A phenylalanine, flanked by leucines and charged side chains, stands out on a helical face of the target, a transposase IS200-like domain-containing protein from the DPANN group.

Target sequence: METKYKHYRNSVGNGLRNVQITTKCRYRMMRKERIATYCKVSIEEACKKHKIEIVILKVLPEHSHLMVDIPRTMSDSKLMQILKGLSAFILFRLCPNLRKRYPKGHFWSDGYFCEGVGVNDFEKVYNYIEKQEEHHGLA

Starting minibinder, 72 residues: NGYPLSKEEKEFAKDLAAVVKKVNKYLDLKEEGAPKGEIQKARRKALKALRKLHAKHNSVYAAYILGEILAQ

In silico complex, binder last:
Amino acid sequence: METKYKHYRNSVGNGLRNVQITTKCRYRMMRKERIATYCKVSIEEACKKHKIEIVILKVLPEHSHLMVDIPRTMSDSKLMQILKGLSAFILFRLCPNLRKRYPKGHFWSDGYFCEGVGVNDFEKVYNYIEKQEEHHGLA
Amino acid sequence: NGYPLSKEEKEFAKDLAAVVKKVNKYLDLKEEGAPKGEIQKARRKALKALRKLHAKHNSVYAAYILGEILAQ
């Protein structure tokens, strides 16, 4: 459907970012549906608190892939602190038992991917992310 | 890596922890097969807490869990 693409073209600015974050040691923790769902909710909660618009978000077994539109005043560094730090903080509140696997509270790996997305690349990046398969639910 | 919490985020974290305790009590009672009256009482307390959390913080978590519980 062209509606998502047309809406986004009208709102596109310099704030588009293609982002990937990976679980520490690439553990497939988000293969478990409840953890994947709560991870998605944690990312959404963190973004909402900082006015980061999520264009598309996928949570896969060992990483999360998303395109976001960040406020004009937000640096990429600040975006990544929110996406990794605040989301993990929230996630450990939702799933205290994760401390068994991550006793030091570091859910996300230090490394990440974050690149600006040009207007001409929006559809390609969006479609790439949209085609990825994910599972979620309270299981 | 370490994320410094704002005053608002600290308040949210405190409120969230309290609500999660009530939600977990409801879920634990269901899993244990507790008497229906106890389950329903815990459900009402969890729903009330979730509604307050959502009203105060516009919480994604609260909206999601409310939907899951009410669908039952």
């Amino acid at each position: 459907m062209e509606t998502k693409y047309k809406h986004y073209r009208n709102s596109v600015g310099n704030g588009l970012r293609n982002v990937q974050i990976t679980t520490k040691c690439r553990y497939r923790m988000m293969r478990k549906e409840r953890i994947a769902t709560y991870c998605k909710v944690s990312i959404e909660e963190a973004c909402k608190k900082h006015k980061i618009e999520i264009v598309i978000l996928k949570v896969l077994p060992e990483h999360s892939h998303l395109m976001v539109d960040i406020p004009r005043t937000m640096s990429d560094s600040k975006l990544m602190q929110i996406l990794k730090g605040l989301s993990a903080f929230i996630l450990f509140r939702l799933c205290p038992n994760l401390r068994k696997r991550y006793p030091k509270g570091h859910f996300w790996s230090d490394g990440y991917f974050c690149e600006g997305v040009g207007v001409n690349d929006f559809e390609k990046v969006y479609n790439y992310i949209e085609k990825q398969e994910e599972h979620h639910g309270l299981a | 890596n370490g994320y410094p919490l704002s005053k608002e985020e600290k308040e949210f974290a405190k409120d969230l922890a309290a609500v999660v305790k009530k939600v977990n009590k409801y879920l634990d009672l269901k899993e244990e097969g507790a008497p229906k009256g106890e389950i329903q009482k815990a459900r009402r307390k969890a729903l009330k807490a979730l509604r307050k959390l959502h009203a105060k913080h516009n919480s994604v978590y609260a909206a999601y869990i409310l939907g899951e519980i009410l669908a039952q």

All structures and binding effects here are computed, not measured, however plausible they seem. Each trial makes one or more swaps in the reference, the best design so far.

What does L16F do in the binder's first helix, where Leu16 rests against the target's Leu94?

Result: The variant is a far poorer predicted binder. No reliable pose emerges, perhaps because the rigid ring cannot fit where leucine does.

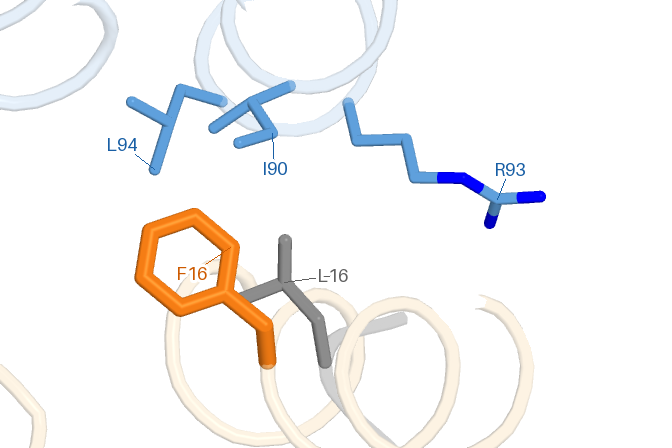
L16F near target Ile90, Arg93 and Leu94, with the old side chain gray, the new one orange and target residues blue. Throughout, dashed lines are the polar contacts of just the one model drawn; a bond that most other predictions lack is treated as absent in the text.

What about Y3A, at a loop tyrosine that hydrogen-bonds to target His50 and lies against Gln81, Ile82, Gly85 and Leu86?

Result: This is a poorer predicted binder. Alanine reaches only target Gln81, so the hydrogen bond and the ring's broad packing are probably missed.

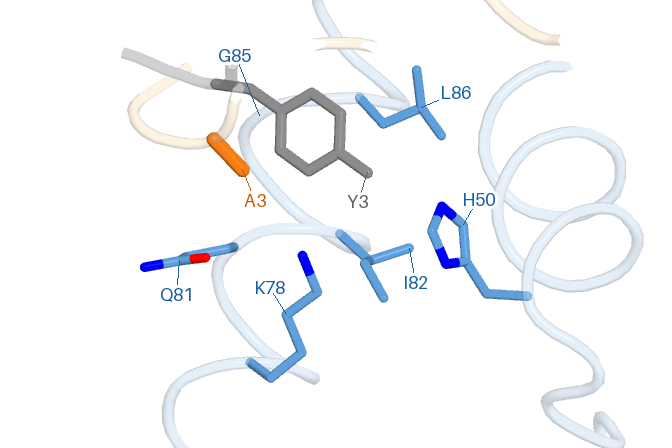
Y3A with target His50, Gln81, Ile82 and Leu86.

How do F12I, L16F, V60L and I65K fare together? In the first helix, Phe12 touches target Glu45 and Lys49, and Leu16 target Leu94. In the third, Val60 meets target Glu44, Glu45 and Lys48, and Ile65 target Tyr38.

Result: They make a far poorer predicted binder, with no dependable pose. L16F does that alone, so the other swaps cannot be judged.

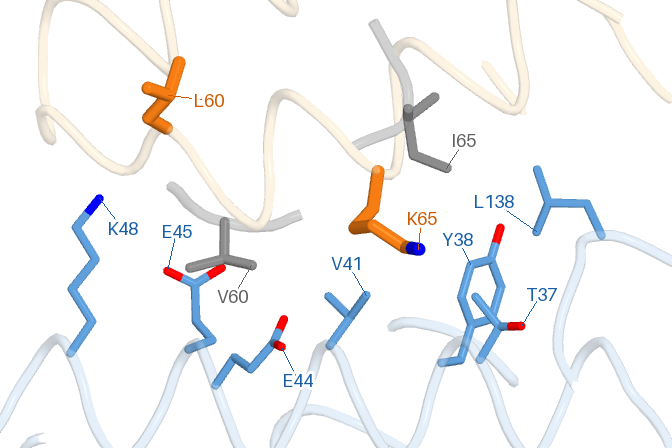
V60L and I65K, laid onto the reference pose, near target Tyr38, Glu44, Glu45 and Lys48.

What follows from L5E, where the binder's loop leucine leans on target Phe89?

Result: A poorer predicted binder. Glutamate keeps the contact, but its charge likely suits the nonpolar ring less well.

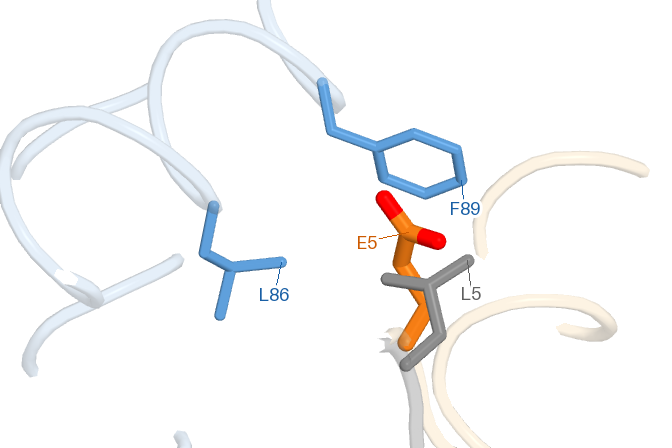
L5E beside target Leu86 and Phe89.

What if Y3N puts an amide in place of the tyrosine that spans target His50 and the patch around Ile82?

Result: The design is a poorer predicted binder. Asparagine makes no lasting contact and seems too short to bridge the gap.

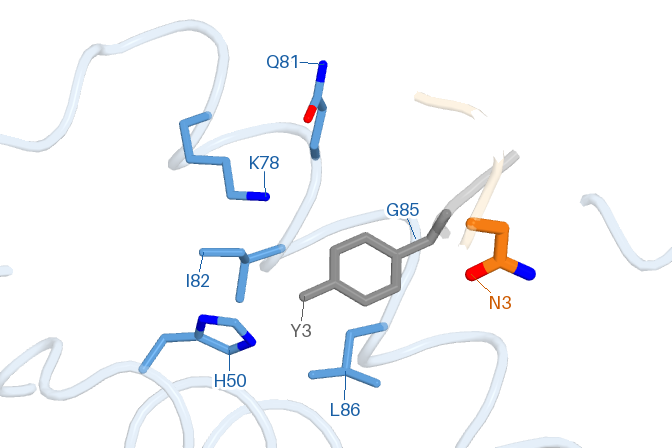
Y3N with target His50, Gln81, Ile82 and Leu86.

What does I65N do in the third helix, where the isoleucine sits against target Tyr38?

Result: This variant is a far better predicted binder and becomes the reference. Asn65 has no stable partner, so its own contacts do not explain the gain. The binder may settle differently: its Glu8 now forms a salt bridge with target Lys49, while its Lys10 and Phe12 reach target Phe89 and Ile90, respectively.

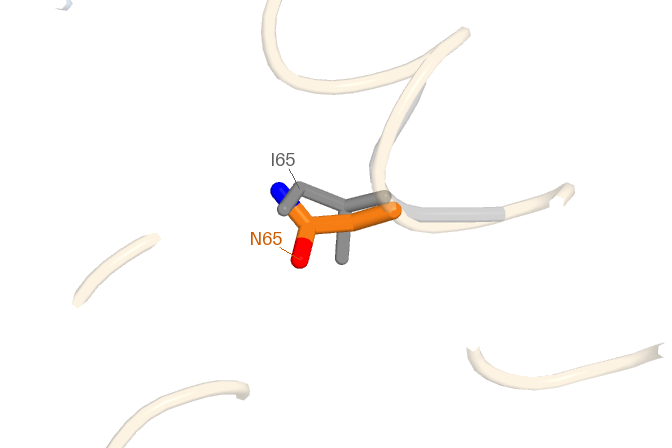
I65N, with the old binder laid onto the new pose and no target residue near enough to draw.

What happens with A17S, N58D, S59A and N65E? The binder's first-helix Ala17 touches target Arg93, its loop Asn58 grazes target Lys48, its Ser59 hydrogen-bonds to target Glu45, and its Asn65 has no steady partner.

Result: The combination is a better predicted binder, and all four swaps pass into the new reference. Ser17 hydrogen-bonds to the backbone of target Arg93, Asp58 forms a salt bridge with target Lys48, and Ala59 loses the serine's bond. Glu65 lies against target Lys40, Val41 and Glu44, despite sharing Glu44's charge. The added polar links may help, but no swap is isolated.

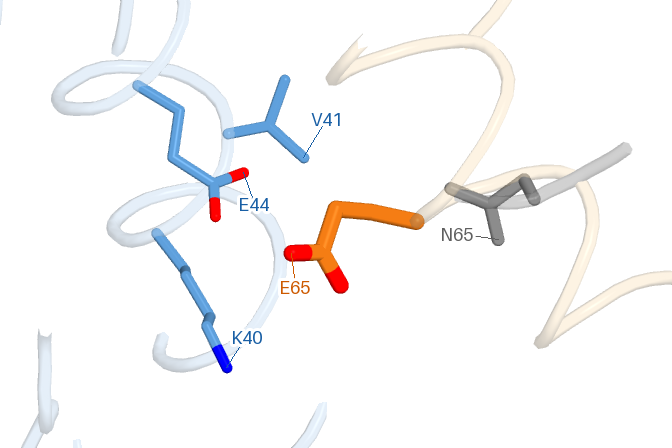
N65E near target Lys40, Val41 and Glu44, with the old binder laid onto the new pose.

What comes of N1D, A13D, S17T and L27D? The terminal Asn1 brushes target Gly85. Along the first helix, Ala13 nestles against target Phe89, Ile90 and Arg93, Ser17 bonds to that arginine's backbone, and Leu27 touches target Arg34.

Result: It is a far poorer predicted binder, although Asp13 and Asp27 form salt bridges with target Arg93 and Arg34. Asp1 only skims the target, and Thr17 loses the backbone bond. That loss, or a charge beside nonpolar residues, may outweigh the bridges.

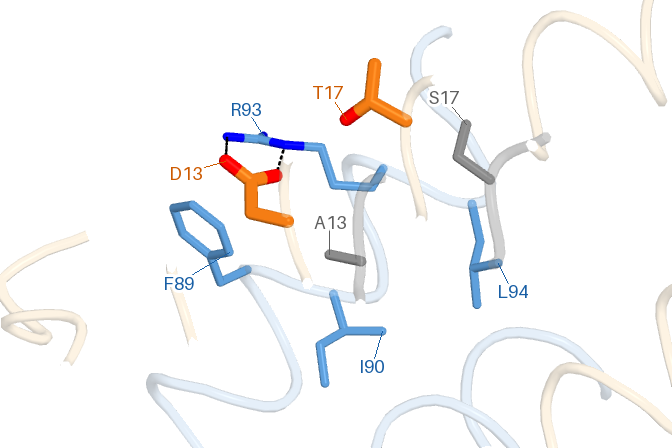
A13D and S17T with target Phe89, Ile90 and Arg93.

How about N1Q, V23A, L27F and E65Q? Asn1 grazes target Gly85, first-helix Val23 grazes target Tyr38, Leu27 meets target Arg34, and Glu65 lies along target Lys40, Val41 and Glu44.

Result: Together they give a far poorer predicted binder. Gln1 reaches target His106, Ala23 loses touch, Phe27 stays on target Arg34, and Gln65 hydrogen-bonds to target Glu44. These contacts reveal no clear culprit.

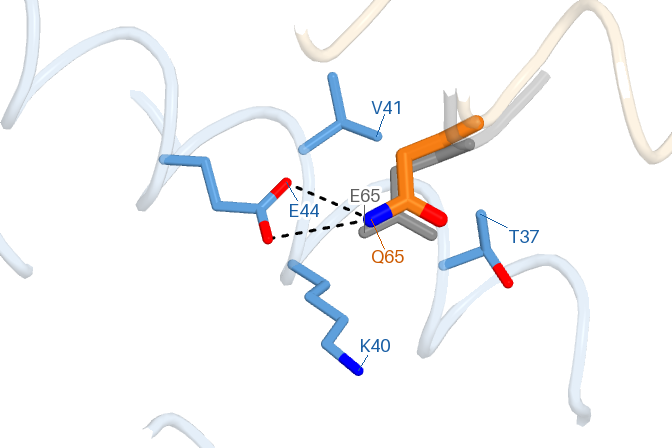
E65Q with target Thr37, Lys40, Val41 and Glu44.

What if E65K reverses the charge that the binder holds against target Lys40, Val41 and Glu44?

Result: The lysine version is a poorer predicted binder. It touches target Thr37 and Val41 without pairing with Glu44, possibly because the target's Lys40 repels it.

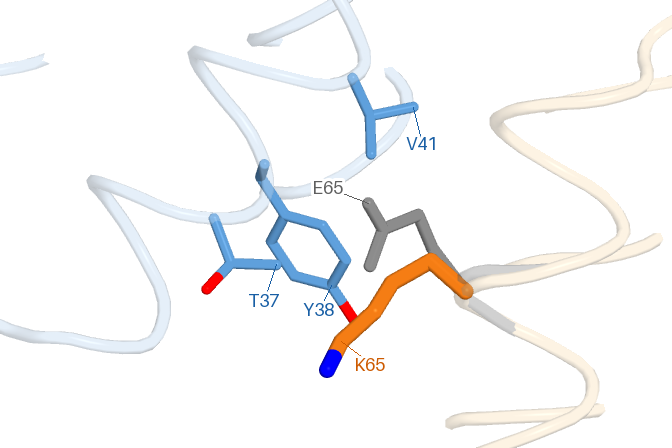
E65K near target Thr37, Tyr38 and Val41, with the old binder laid onto the new pose.

Where do L5Y, V23L, N24W and L27Q lead? Leu5 touches target Phe89, Val23 brushes target Tyr38, first-helix Asn24 hydrogen-bonds to target Arg34 and Tyr38, and Leu27 rests on that arginine.

Result: To a far poorer predicted binder. Tyr5 gains a bond to the backbone of target Gly85, Leu23 loses contact, and Gln27 stays on target Arg34. Trp24 meets target Tyr38 without the asparagine's hydrogen bonds, a plausible cost that is not tested alone.

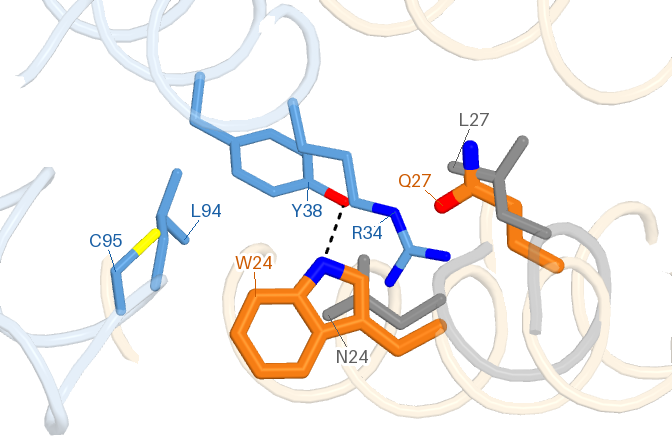
N24W and L27Q with target Arg34, Tyr38 and Leu94.

What do N1V, S17V, A59R and Y61Q do? Asn1 and Ala59 skim target Gly85 and Glu45, respectively, and Ser17 bonds to target Arg93. Third-helix Tyr61 covers target Glu44, Glu45 and Lys48.

Result: The variant is a far poorer predicted binder and cannot be placed with confidence. Losing the serine's hydroxyl or the tyrosine's ring could contribute.

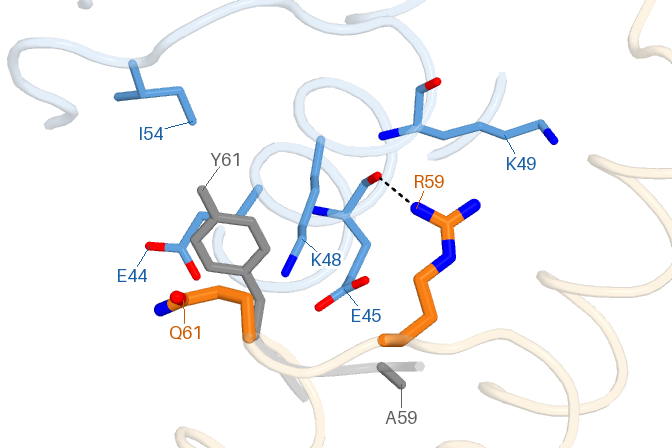
Y61Q and A59R near target Glu44, Glu45 and Lys48.

How does Y3W fare, given that the reference's tyrosine bonds to target His50 and touches Gln81 and Ile82?

Result: Tryptophan makes a poorer predicted binder. It lies against target Met80, Gln81, Lys84 and Gly85. Like alanine and asparagine, it lacks the bond to His50, suggesting that tyrosine's reach and hydroxyl matter together.

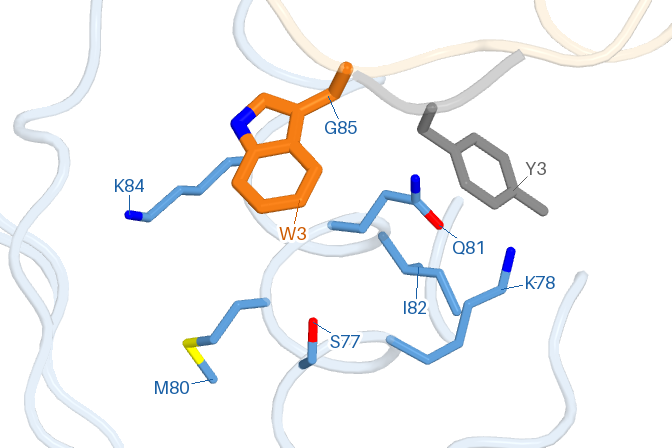
Y3W with target Met80, Gln81, Lys84 and Gly85.

What if E65F substitutes a nonpolar ring for the glutamate beside target Lys40, Val41 and Glu44?

Result: This is a far poorer predicted binder. The ring contacts target Thr37, Tyr38 and Val41, perhaps because it has no polar group to offer the charged residues.

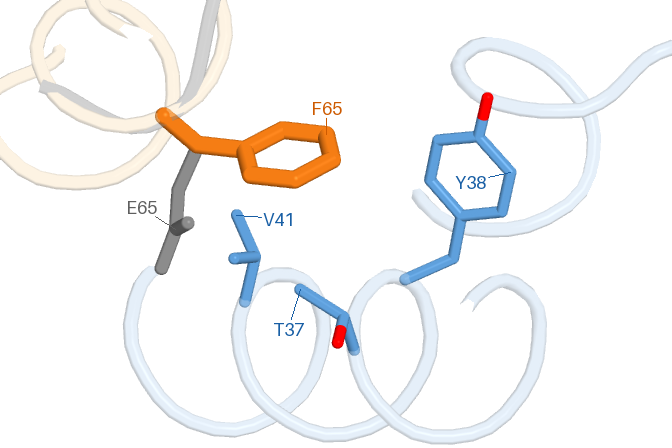
E65F near target Thr37, Tyr38 and Val41, with the old binder laid onto the new pose.

What of N1Q, A13L, L27E and A59S? Asn1 grazes target Gly85, Ala13 meets target Phe89, Ile90 and Arg93, Leu27 touches target Arg34, and Ala59 brushes target Glu45.

Result: It is about as good a predicted binder, and the reference stays. Gln1 has no steady partner, Leu13 keeps alanine's neighbours, Glu27 forms a salt bridge with target Arg34, and Ser59 bonds to target Glu45. The pose shifts, and gains and losses may cancel.

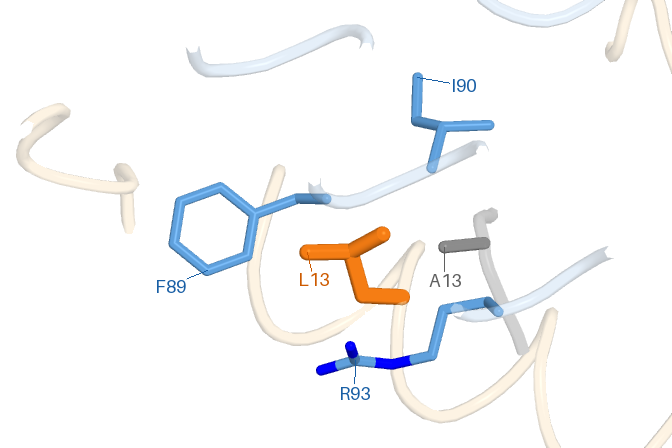
A13L with target Phe89, Ile90 and Arg93.

What does A62K do in the third helix, where the alanine's backbone hydrogen-bonds to target Glu45?

Result: The swap yields a far poorer predicted binder. Lys62 loses that bond and merely grazes target Lys48, the pose shifts, and binder Tyr3 loses its bond to target His50. There is probably little room for a long, positive side chain.

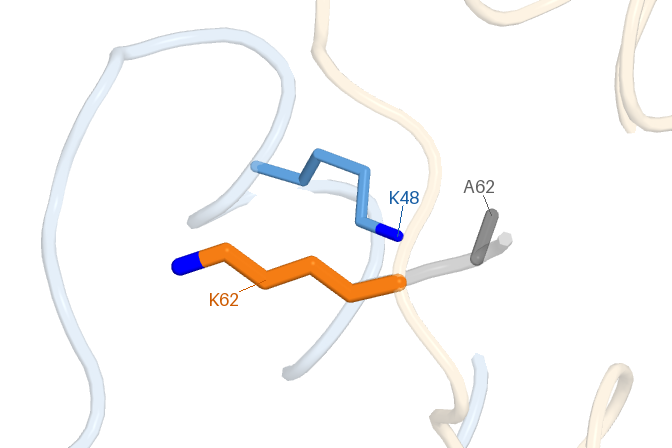
A62K near target Lys48, with the old binder laid onto the new pose.

And E65W, at the glutamate that lies against target Lys40, Val41 and Glu44?

Result: As a predicted binder it is roughly level with the reference, which is kept. Tryptophan touches target Lys40 and Val41 and hydrogen-bonds to Glu44. Its ring NH may explain why it is tolerated where phenylalanine is not.

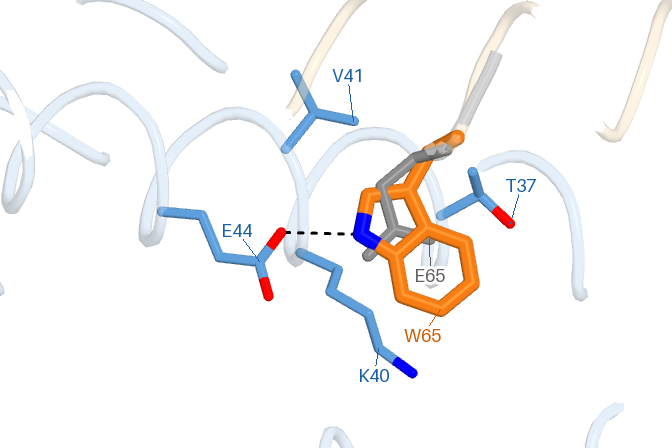
E65W with target Thr37, Lys40, Val41 and Glu44.

What happens with E9Q, D28G, E65N and L66V? In the first helix, Glu9 bonds to target His50 and touches Leu86, and Asp28 pairs with target Arg34. In the third, Glu65 meets target Lys40, Val41 and Glu44, and Leu66 target Tyr38.

Result: The design is a far poorer predicted binder, with a shifted pose. Gln9 bonds to target His50 and Gln81, but Gly28 and Val66 lose contact and Asn65 only skims the surface. The missing salt bridge and packing may share the blame.

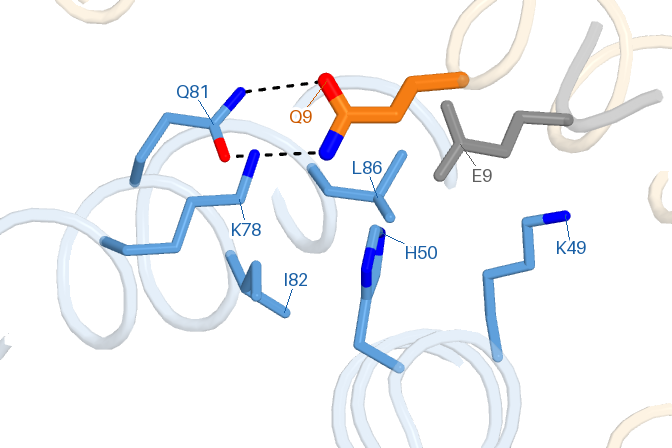
E9Q with target His50, Gln81 and Leu86.

Which design ranks highest overall? The one carrying A17S, N58D, S59A and I65E, the last by way of asparagine. It is a far better predicted binder than the start, with a confidently modelled interface.

Final sequence: NGYPLSKEEKEFAKDLSAVVKKVNKYLDLKEEGAPKGEIQKARRKALKALRKLHAKHDAVYAAYELGEILAQ

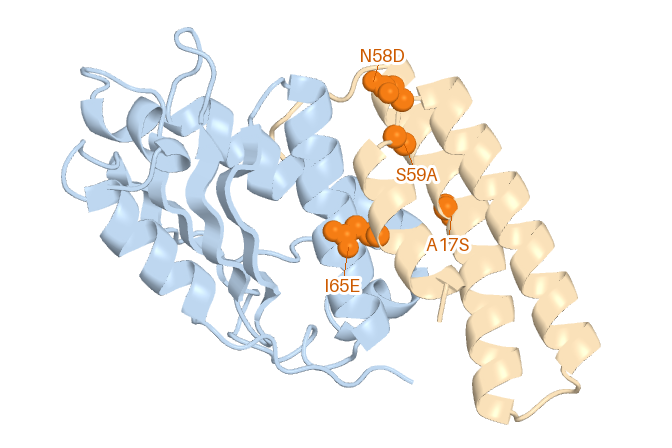
The final complex, with the target pale blue, the binder pale orange and side chains that differ from the start as orange spheres.

What does this target want from a binder? The predictions favor tyrosine at binder position 3, reaching target His50, and leucines at 5 and 16 against target Phe89 and Leu94. They favor a small residue at 62, whose backbone bonds to target Glu45, and glutamate or tryptophan at 65, beside target Lys40 and Glu44.

With less certainty, since these positions change only in groups, they favor Ser17 at target Arg93, Asn24 and Asp28 at target Arg34, and Asp58 and Tyr61 at target Lys48. In the binder, they argue against alanine, asparagine or tryptophan at 3, glutamate at 5, phenylalanine at 16, lysine at 62, and isoleucine, phenylalanine or lysine at 65.